User: The target is a GNAT family acetyltransferase from Streptomyces.

Target sequence: MTPVLHTERLTFRPYRPEDEDVFVALLRDEEVCRWMGQERVPEADLRTLFRAILTDVYPQHRFDVWGLWREEVYVGHAEVKKTGNADGHELITALAPQYWGRGLGTEVVRGLLRHAADNLGRKEAYGMVGADNTASLAMCRRLGFRHVRDVVGDDGTVTRLVVIPTTDPD

Starting nanobody: QVQLQESGGGLVQAGGSLRLSCAASGYDVSERVNGWYRQAPGKEREFVAAITIGGEINYADSVKGRFTISRDNAKNTVYLQMNSLKPEDTAVYYCAALDIEGRYRFYWGQGTQVTVSS

In silico complex, binder last:
């Protein structure tokens, strides 16, 4: 079962049925899609995905996925899941653009690293960052992520596979 | 390699029935969310029905009570039974599979045309 997590400013809470619209709005945002290295998809696809999180991911404990809340305000999305790009777990984060540049991205990653270490027993965690996402790459370097390799997608986009120890997230 | 192949589309009179089939290869239909979507000329693709890994079923309001999604794990096939068809159901119907383990990847078939005449 995906646990509730807390950081200084944020609550990581499993999604509830009433969160569908804010989830769809976040992941339809073009800047958010670019941050995540994903094309923007039709609204109906995201609603199917959201419902699958509630009906398949949570009941079967497939992986951890949260909405990110500052008190009662939805600010983003986070996941920790196995990845096909490495033998390990990937951290996936997305914040609504109005919350960028405030240290919240770093705070989310540190919260996910603590979860990976304490609750999942993982010594390392991975990230996938678009090669042209200079802000995210800079954040990863400040946190101590190291470059592993480039991954070229079917559409020719280049993402960087990065790795960090979970027990020393400076 | 995930592949989806639809069949069973065609021309039918209003009030009639059709059964669409989606033969899947490269994955087991029991391991993915499977769905049907449709796209009418000049409109965006819209959700029709889905069956989850756990077997829960969801329908668009416009098709509830008329359409039934099912799967046959032994044949690795997903079905859409369409009854009481209306001219508004005319569209290209797409079979889809959603991989929820990776980056939420959708796989699509080529589509099959359903035309409902008045």
């Amino acid at each position: 079962m995906t646990p509730v997590l807390h950081t200084e400013r944020l609550t990581f809470r499993p999604y509830r049925p009433e969160d569908e619209d804010v989830f769809v709005a976040l992941l339809r945002d073009e800047e958010v899609c670019r941050w995540m290295g994903q094309e923007r998809v039709p609204e109906a696809d995201l609603r199917t995905l959201f419902r699958a999180i509630l009906t398949d991911v949570y009941p079967q404990h497939r992986f951890d996925v949260w909405g990110l809340w500052r008190e009662e305000v939805y600010v983003g999305h986070a996941e920790v899941k196995k990845t096909g790009n490495a033998d390990g777990h990937e951290l996936i984060t997305a914040l609504a653009p109005q919350y960028w540049g405030r240290g919240l991205g770093t705070e989310v990653v540190r919260g996910l690293l603590r979860h990976a270490a304490d609750n999942l027993g993982r010594k390392e965690a991975y990230g996938m960052v678009g090669a042209d996402n200079t802000a995210s790459l800079a954040m990863c370097r400040r946190l101590g992520f190291r470059h592993v390799r480039d991954v070229v997608g079917d559409d020719g986009t280049v993402t960087r596979l990065v790795v960090i120890p979970t027990t020393d997230p400076d | 390699q995930v592949q989806l192949q639809e069949s069973g589309g065609g021309l039918v009179q209003a009030g009639g029935s059709l059964r669409l089939s989606c033969a899947a290869s490269g994955y087991d239909v029991s391991e993915r969310v499977n769905g049907w979507y449709r796209q009418a000329p000049g409109k965006e693709r819209e959700f029709v029905a889905a069956i989850t890994i756990g077997g829960e079923i969801n329908y668009a309001d416009s098709v509830k009570g008329r359409f039934t999604i099912s799967r046959d794990n032994a044949k690795n096939t997903v079905y859409l039974q369409m009854n009481s068809l209306k001219p508004e159901d005319t569209a290209v119907y797409y079979c889809a599979a959603l991989d929820i383990e990776g980056r939420y990847r959708f796989y699509w078939g080529q589509g099959t045309q359903v035309t409902v005449s008045s």

Expert: All structures and binding outcomes here come from computation rather than measurement.

User: Is binding up, down or flat after substituting G to P at position 54, R to K at 103 and Y to G at 104?

Expert: Far down, by prediction. In the parent, binder G54 hydrogen-bonds through its backbone to target D56, binder R103 forms a salt bridge with target E90, and binder Y104 rests against target L49, F63 and E79. Proline lacks a backbone NH and glycine removes the ring, so either could hurt, but the mutant cannot be placed reliably.

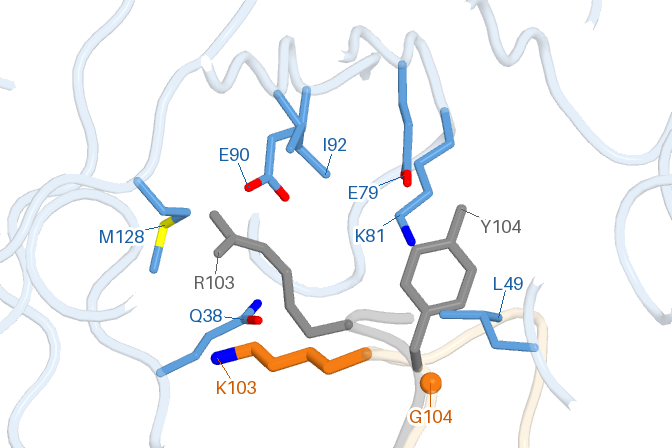
Y to G at 104 and R to K at 103, with old side chains gray, new ones orange and target residues, including L49, E79 and E90, blue. Dashes in these pictures mark polar contacts in a single prediction; a bond that most other predictions lack is treated as absent in the text.

User: How does a mutant with R to S at position 103, Y to R at 104 and R to S at 105 fare against the parent?

Expert: It is predicted to fare far worse. No dependable pose emerges. Binder R105 only grazes target D154, so the likelier costs are losing the charge that pairs with target E90 and putting arginine beside the nonpolar target L49 and F63.

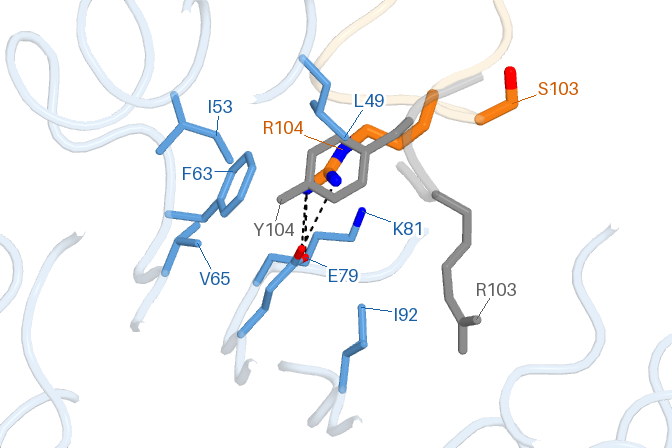
Y to R at 104 and R to S at 103, with target L49, F63, E79 and I92.

User: True or false: V to R at position 33 with F to R at 106 weakens binding.

Expert: True, predicted binding becomes much weaker. Binder V33, in CDR1, lightly brushes target T48, A52 and D56, while binder F106, in CDR3, lies against target D45. Long arginines may fit poorly along this helix despite its acidic residues, though the mutant's placement is too uncertain to tell.

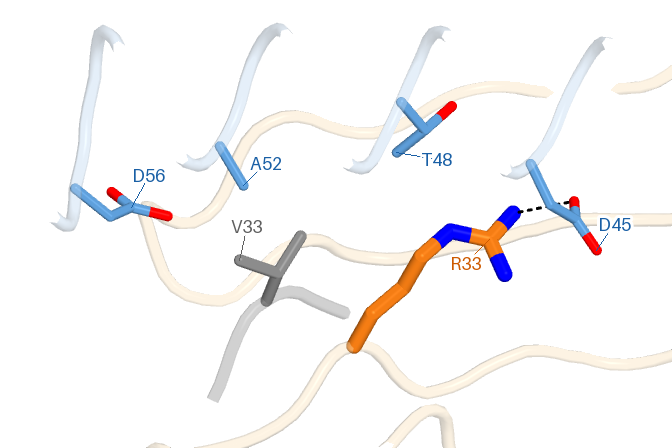
V to R at 33, with target T48, A52 and D56.

User: What is the net effect of G to F at position 102?

Expert: A net loss in predicted binding. The backbone of binder G102 hydrogen-bonds to target K81, whereas phenylalanine leans on target T83 and G84. This spot in CDR3 may be poorly suited to a bulky ring.

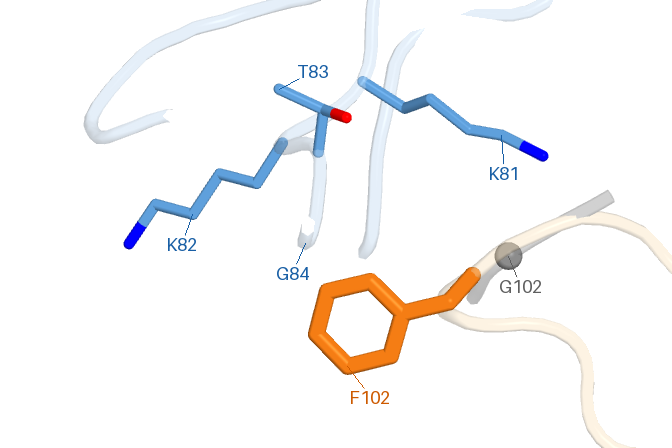
G to F at 102, with target K81, T83 and G84.

User: Evaluate R to N at position 103: better, worse or equivalent?

Expert: A worse binder, as modelled. Binder R103 pairs with target E90 and lies against I92, while asparagine merely skims target Q38. Binder Y104 also loses contact with target F63. Asparagine seems too short to anchor this stretch of the loop.

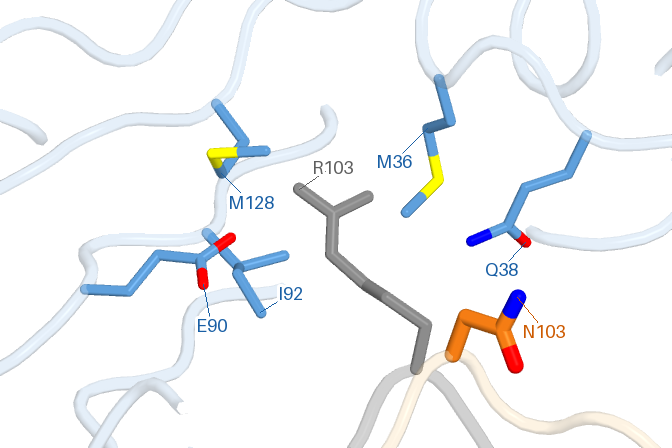
R to N at 103, with target Q38, E90 and I92.

User: Would I to D at position 53 with E to D at 101 make a stronger or weaker candidate?

Expert: Much weaker, the predictions suggest. In the parent, binder I53 sits against target D56 and hydrogen-bonds to it through the backbone, and binder E101 forms a salt bridge with target R62. The mutant has no trustworthy pose. Repulsion between the new D53 and target D56 is plausible, but this pair cannot isolate it.

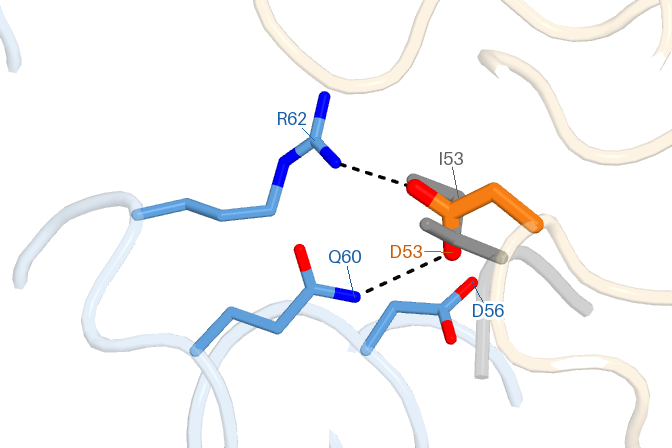
I to D at 53, with target D56, Q60 and R62.

User: Up, down or flat after L to D at position 98, Y to D at 104 and R to N at 105?

Expert: Computed binding is sharply down. Binder L98 and Y104 both touch target L49 in the parent, and the tyrosine hydrogen-bonds to target E79. The mutant's pose is unresolved, but aspartates would probably suit neither that nonpolar surface nor the nearby acid.

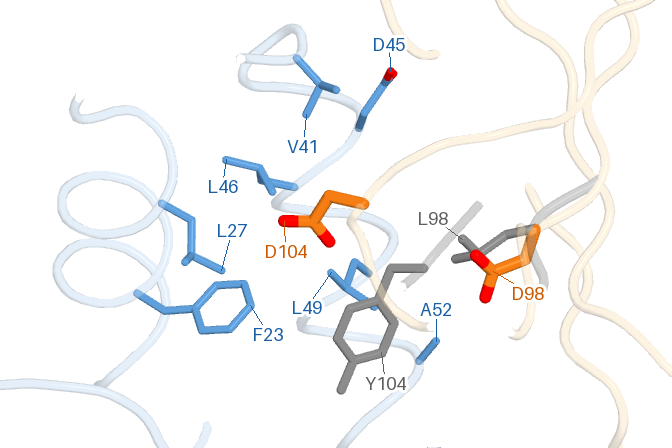
Y to D at 104 and L to D at 98, laid onto the parent's pose, with target D45, L46 and L49.

User: How does T to A at position 52 with N to Q at 58 compare with the parent?

Expert: It fares far better in the predictions and becomes the new parent. Binder T52 hydrogen-bonds to target D56, whereas alanine only brushes target T55 and D56. Binder N58 has no steady partner, but the longer glutamine reaches target R51. The added reach, the smaller residue at 52 or both may help CDR2 settle against the helix.

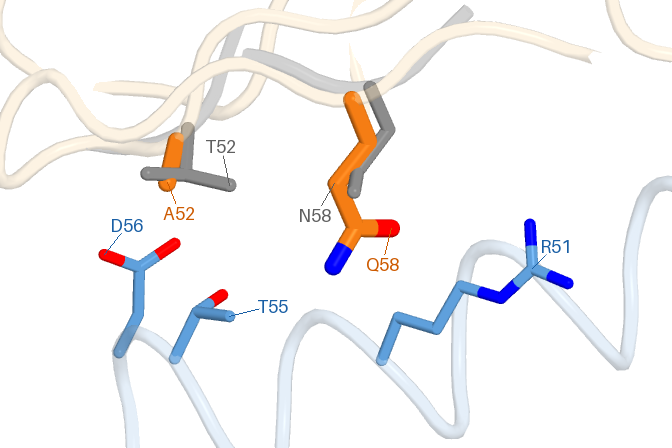
T to A at 52 and N to Q at 58, with target R51, T55 and D56.

User: True or false: E to D at position 101 alone weakens this parent's binding.

Expert: True, it is expected to become weaker. Both acids form a salt bridge with target R62, so the contacts do not explain the loss.

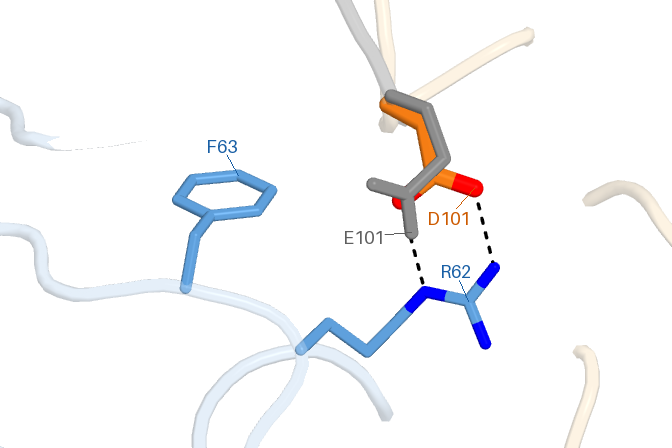
E to D at 101, with target R62 and F63.

User: What is the net effect of G to T at position 54, E to D at 101 and G to N at 102?

Expert: A net gain in predicted binding, and all three carry forward. Binder T54 keeps the backbone hydrogen bond to target D56, adds hydrogen bonds to D56 and the target's T55 backbone, and nestles against target D56 and Q60. Binder D101 still pairs with target R62, while binder N102 gives up the bond to target K81. Threonine is a plausible source of the gain, since D101 alone is unfavorable, but no mutant separates T54 from N102.

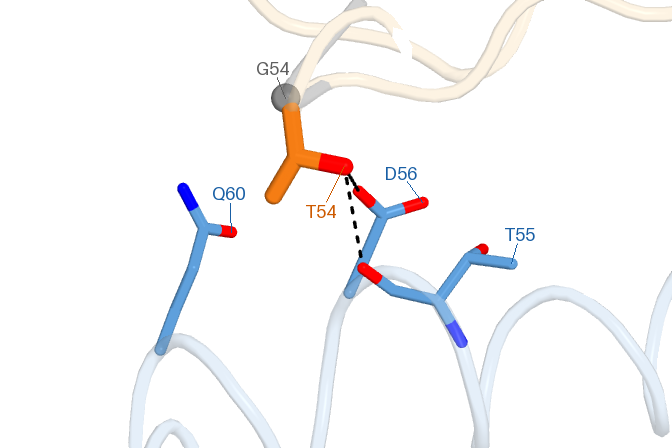
G to T at 54, with target T55, D56 and Q60.

User: Is I to V at position 100 better, worse or equivalent?

Expert: About equivalent by prediction, so the parent keeps isoleucine. Both residues touch target R62, and valine also meets target V57. Either branched, nonpolar side chain appears adequate.

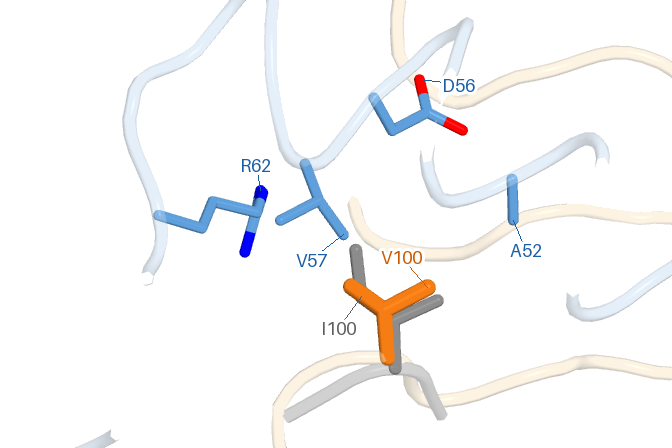
I to V at 100, with target V57 and R62.

User: Would R to Y at position 103 give a stronger or weaker candidate?

Expert: Stronger, it seems from the modelling, and this mutant becomes the parent. The salt bridge to target E90 gives way to hydrogen bonds with target N85 and E90, and the tyrosine lies against E90 and I92. Given the earlier loss with asparagine, reach and a polar tip probably matter more than positive charge.

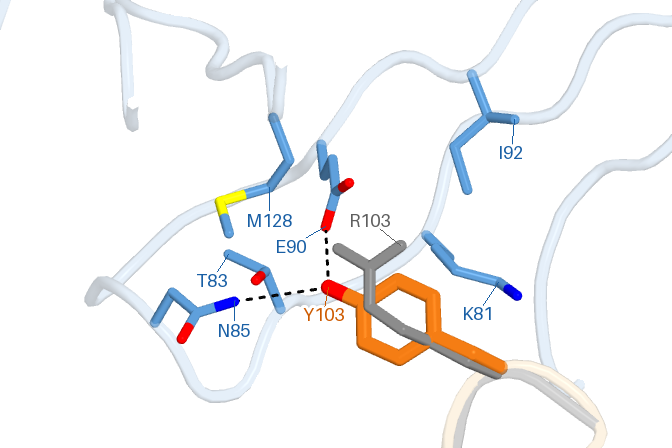
R to Y at 103, with target N85, E90 and I92.

User: Up, down or flat after V to S at position 33, A to G at 52 and I to L at 100?

Expert: Steeply down, as computed. In the parent, binder V33 and A52 lightly touch the helix around target D56, and binder I100 meets target R62. Trimming the first two and reshaping the third may loosen the fit, but without a credible pose the cause stays open.

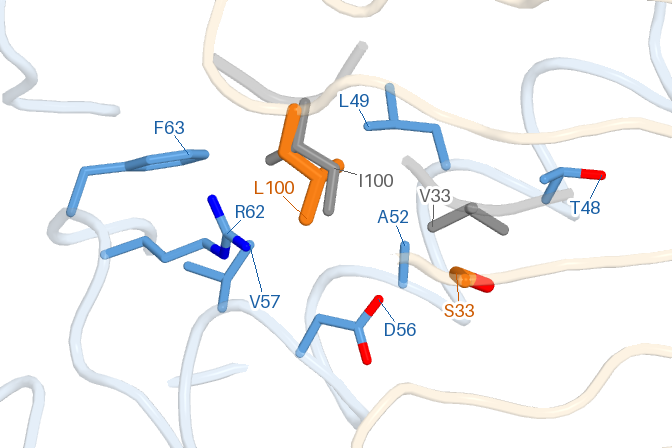
I to L at 100 and V to S at 33, with target A52, D56 and R62.

User: How does the mutant with I to Q at position 100, D to R at 101 and F to L at 106 fare?

Expert: Far worse than the parent, by prediction. It replaces the acid paired with target R62 by a like charge, makes the neighboring isoleucine polar and removes the ring lying on target D45 and T48. Any of these could contribute, and no clear pose is available to distinguish them.

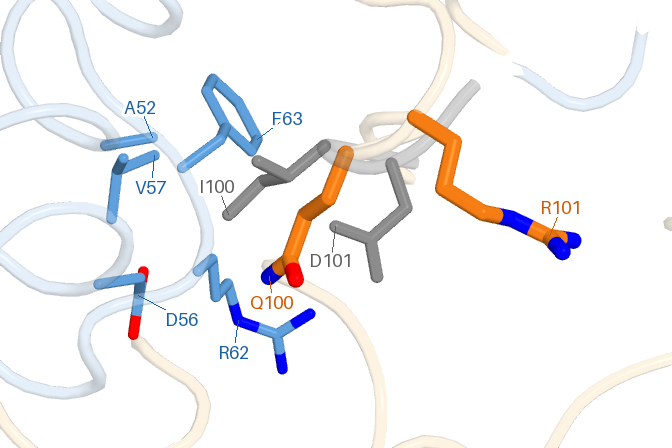
I to Q at 100 and D to R at 101, laid onto the parent's pose, with target V57, R62 and F63.

User: True or false: L to Y at position 98, Y to V at 104 and F to R at 106 together weaken binding.

Expert: True, modelled binding is much weaker, so the parent stands. Binder Y98 keeps leucine's contact with target T48 and adds a hydrogen bond to target D45, with which binder R106 forms a salt bridge. But binder V104 touches only target Q38, abandoning tyrosine's site among target L49, I53, F63 and E79. The pose shifts, and binder R45 loses its salt bridge to target D45. The new contacts apparently cannot repay those losses.

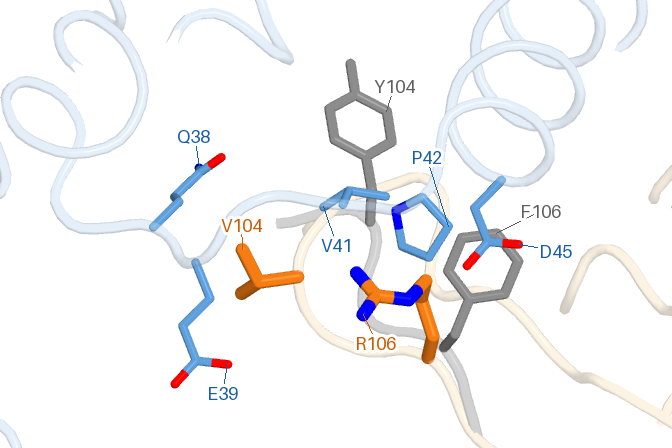
Y to V at 104 and F to R at 106, with the parent laid onto the new pose and target Q38, V41 and D45.

User: Which design is best overall, and what does this target want from a binder?

Expert: The best design is: QVQLQESGGGLVQAGGSLRLSCAASGYDVSERVNGWYRQAPGKEREFVAAIAITGEIQYADSVKGRFTISRDNAKNTVYLQMNSLKPEDTAVYYCAALDIDNYYRFYWGQGTQVTVSS

It is predicted to bind far better than the start, with a confidently modelled interface. It carries T to A at position 52, G to T at 54, N to Q at 58, E to D at 101, G to N at 102 and R to Y at 103.

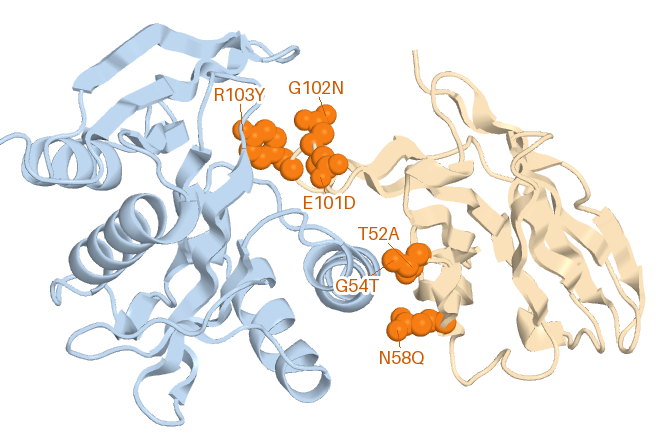
The final complex, with the target pale blue, the binder pale orange and side chains that differ from the start as orange spheres.

The predictions favor a CDR2 fitted to the target helix from R51 to Q60: alanine at binder position 52, nonpolar isoleucine at 53, hydrogen-bonding threonine at 54 and the longer glutamine at 58, though none is tested alone. In the framework, binder Y37 hydrogen-bonds to target T48, and binder E44 and R45 pair with target R28 and D45.

In CDR3, they favor nonpolar residues at 98 and 106, isoleucine or valine at 100, an acid at 101 for target R62, and tyrosines at 103 and 104, whose rings cover nonpolar surface while their hydroxyls can engage target E90 and E79.

They disfavor phenylalanine at 102, asparagine at 103 and shortening the acid at 101 by itself. On evidence from combined substitutions only, they also argue against an acid at 53, arginine at 101, and replacing binder V33, L98, Y104 or F106.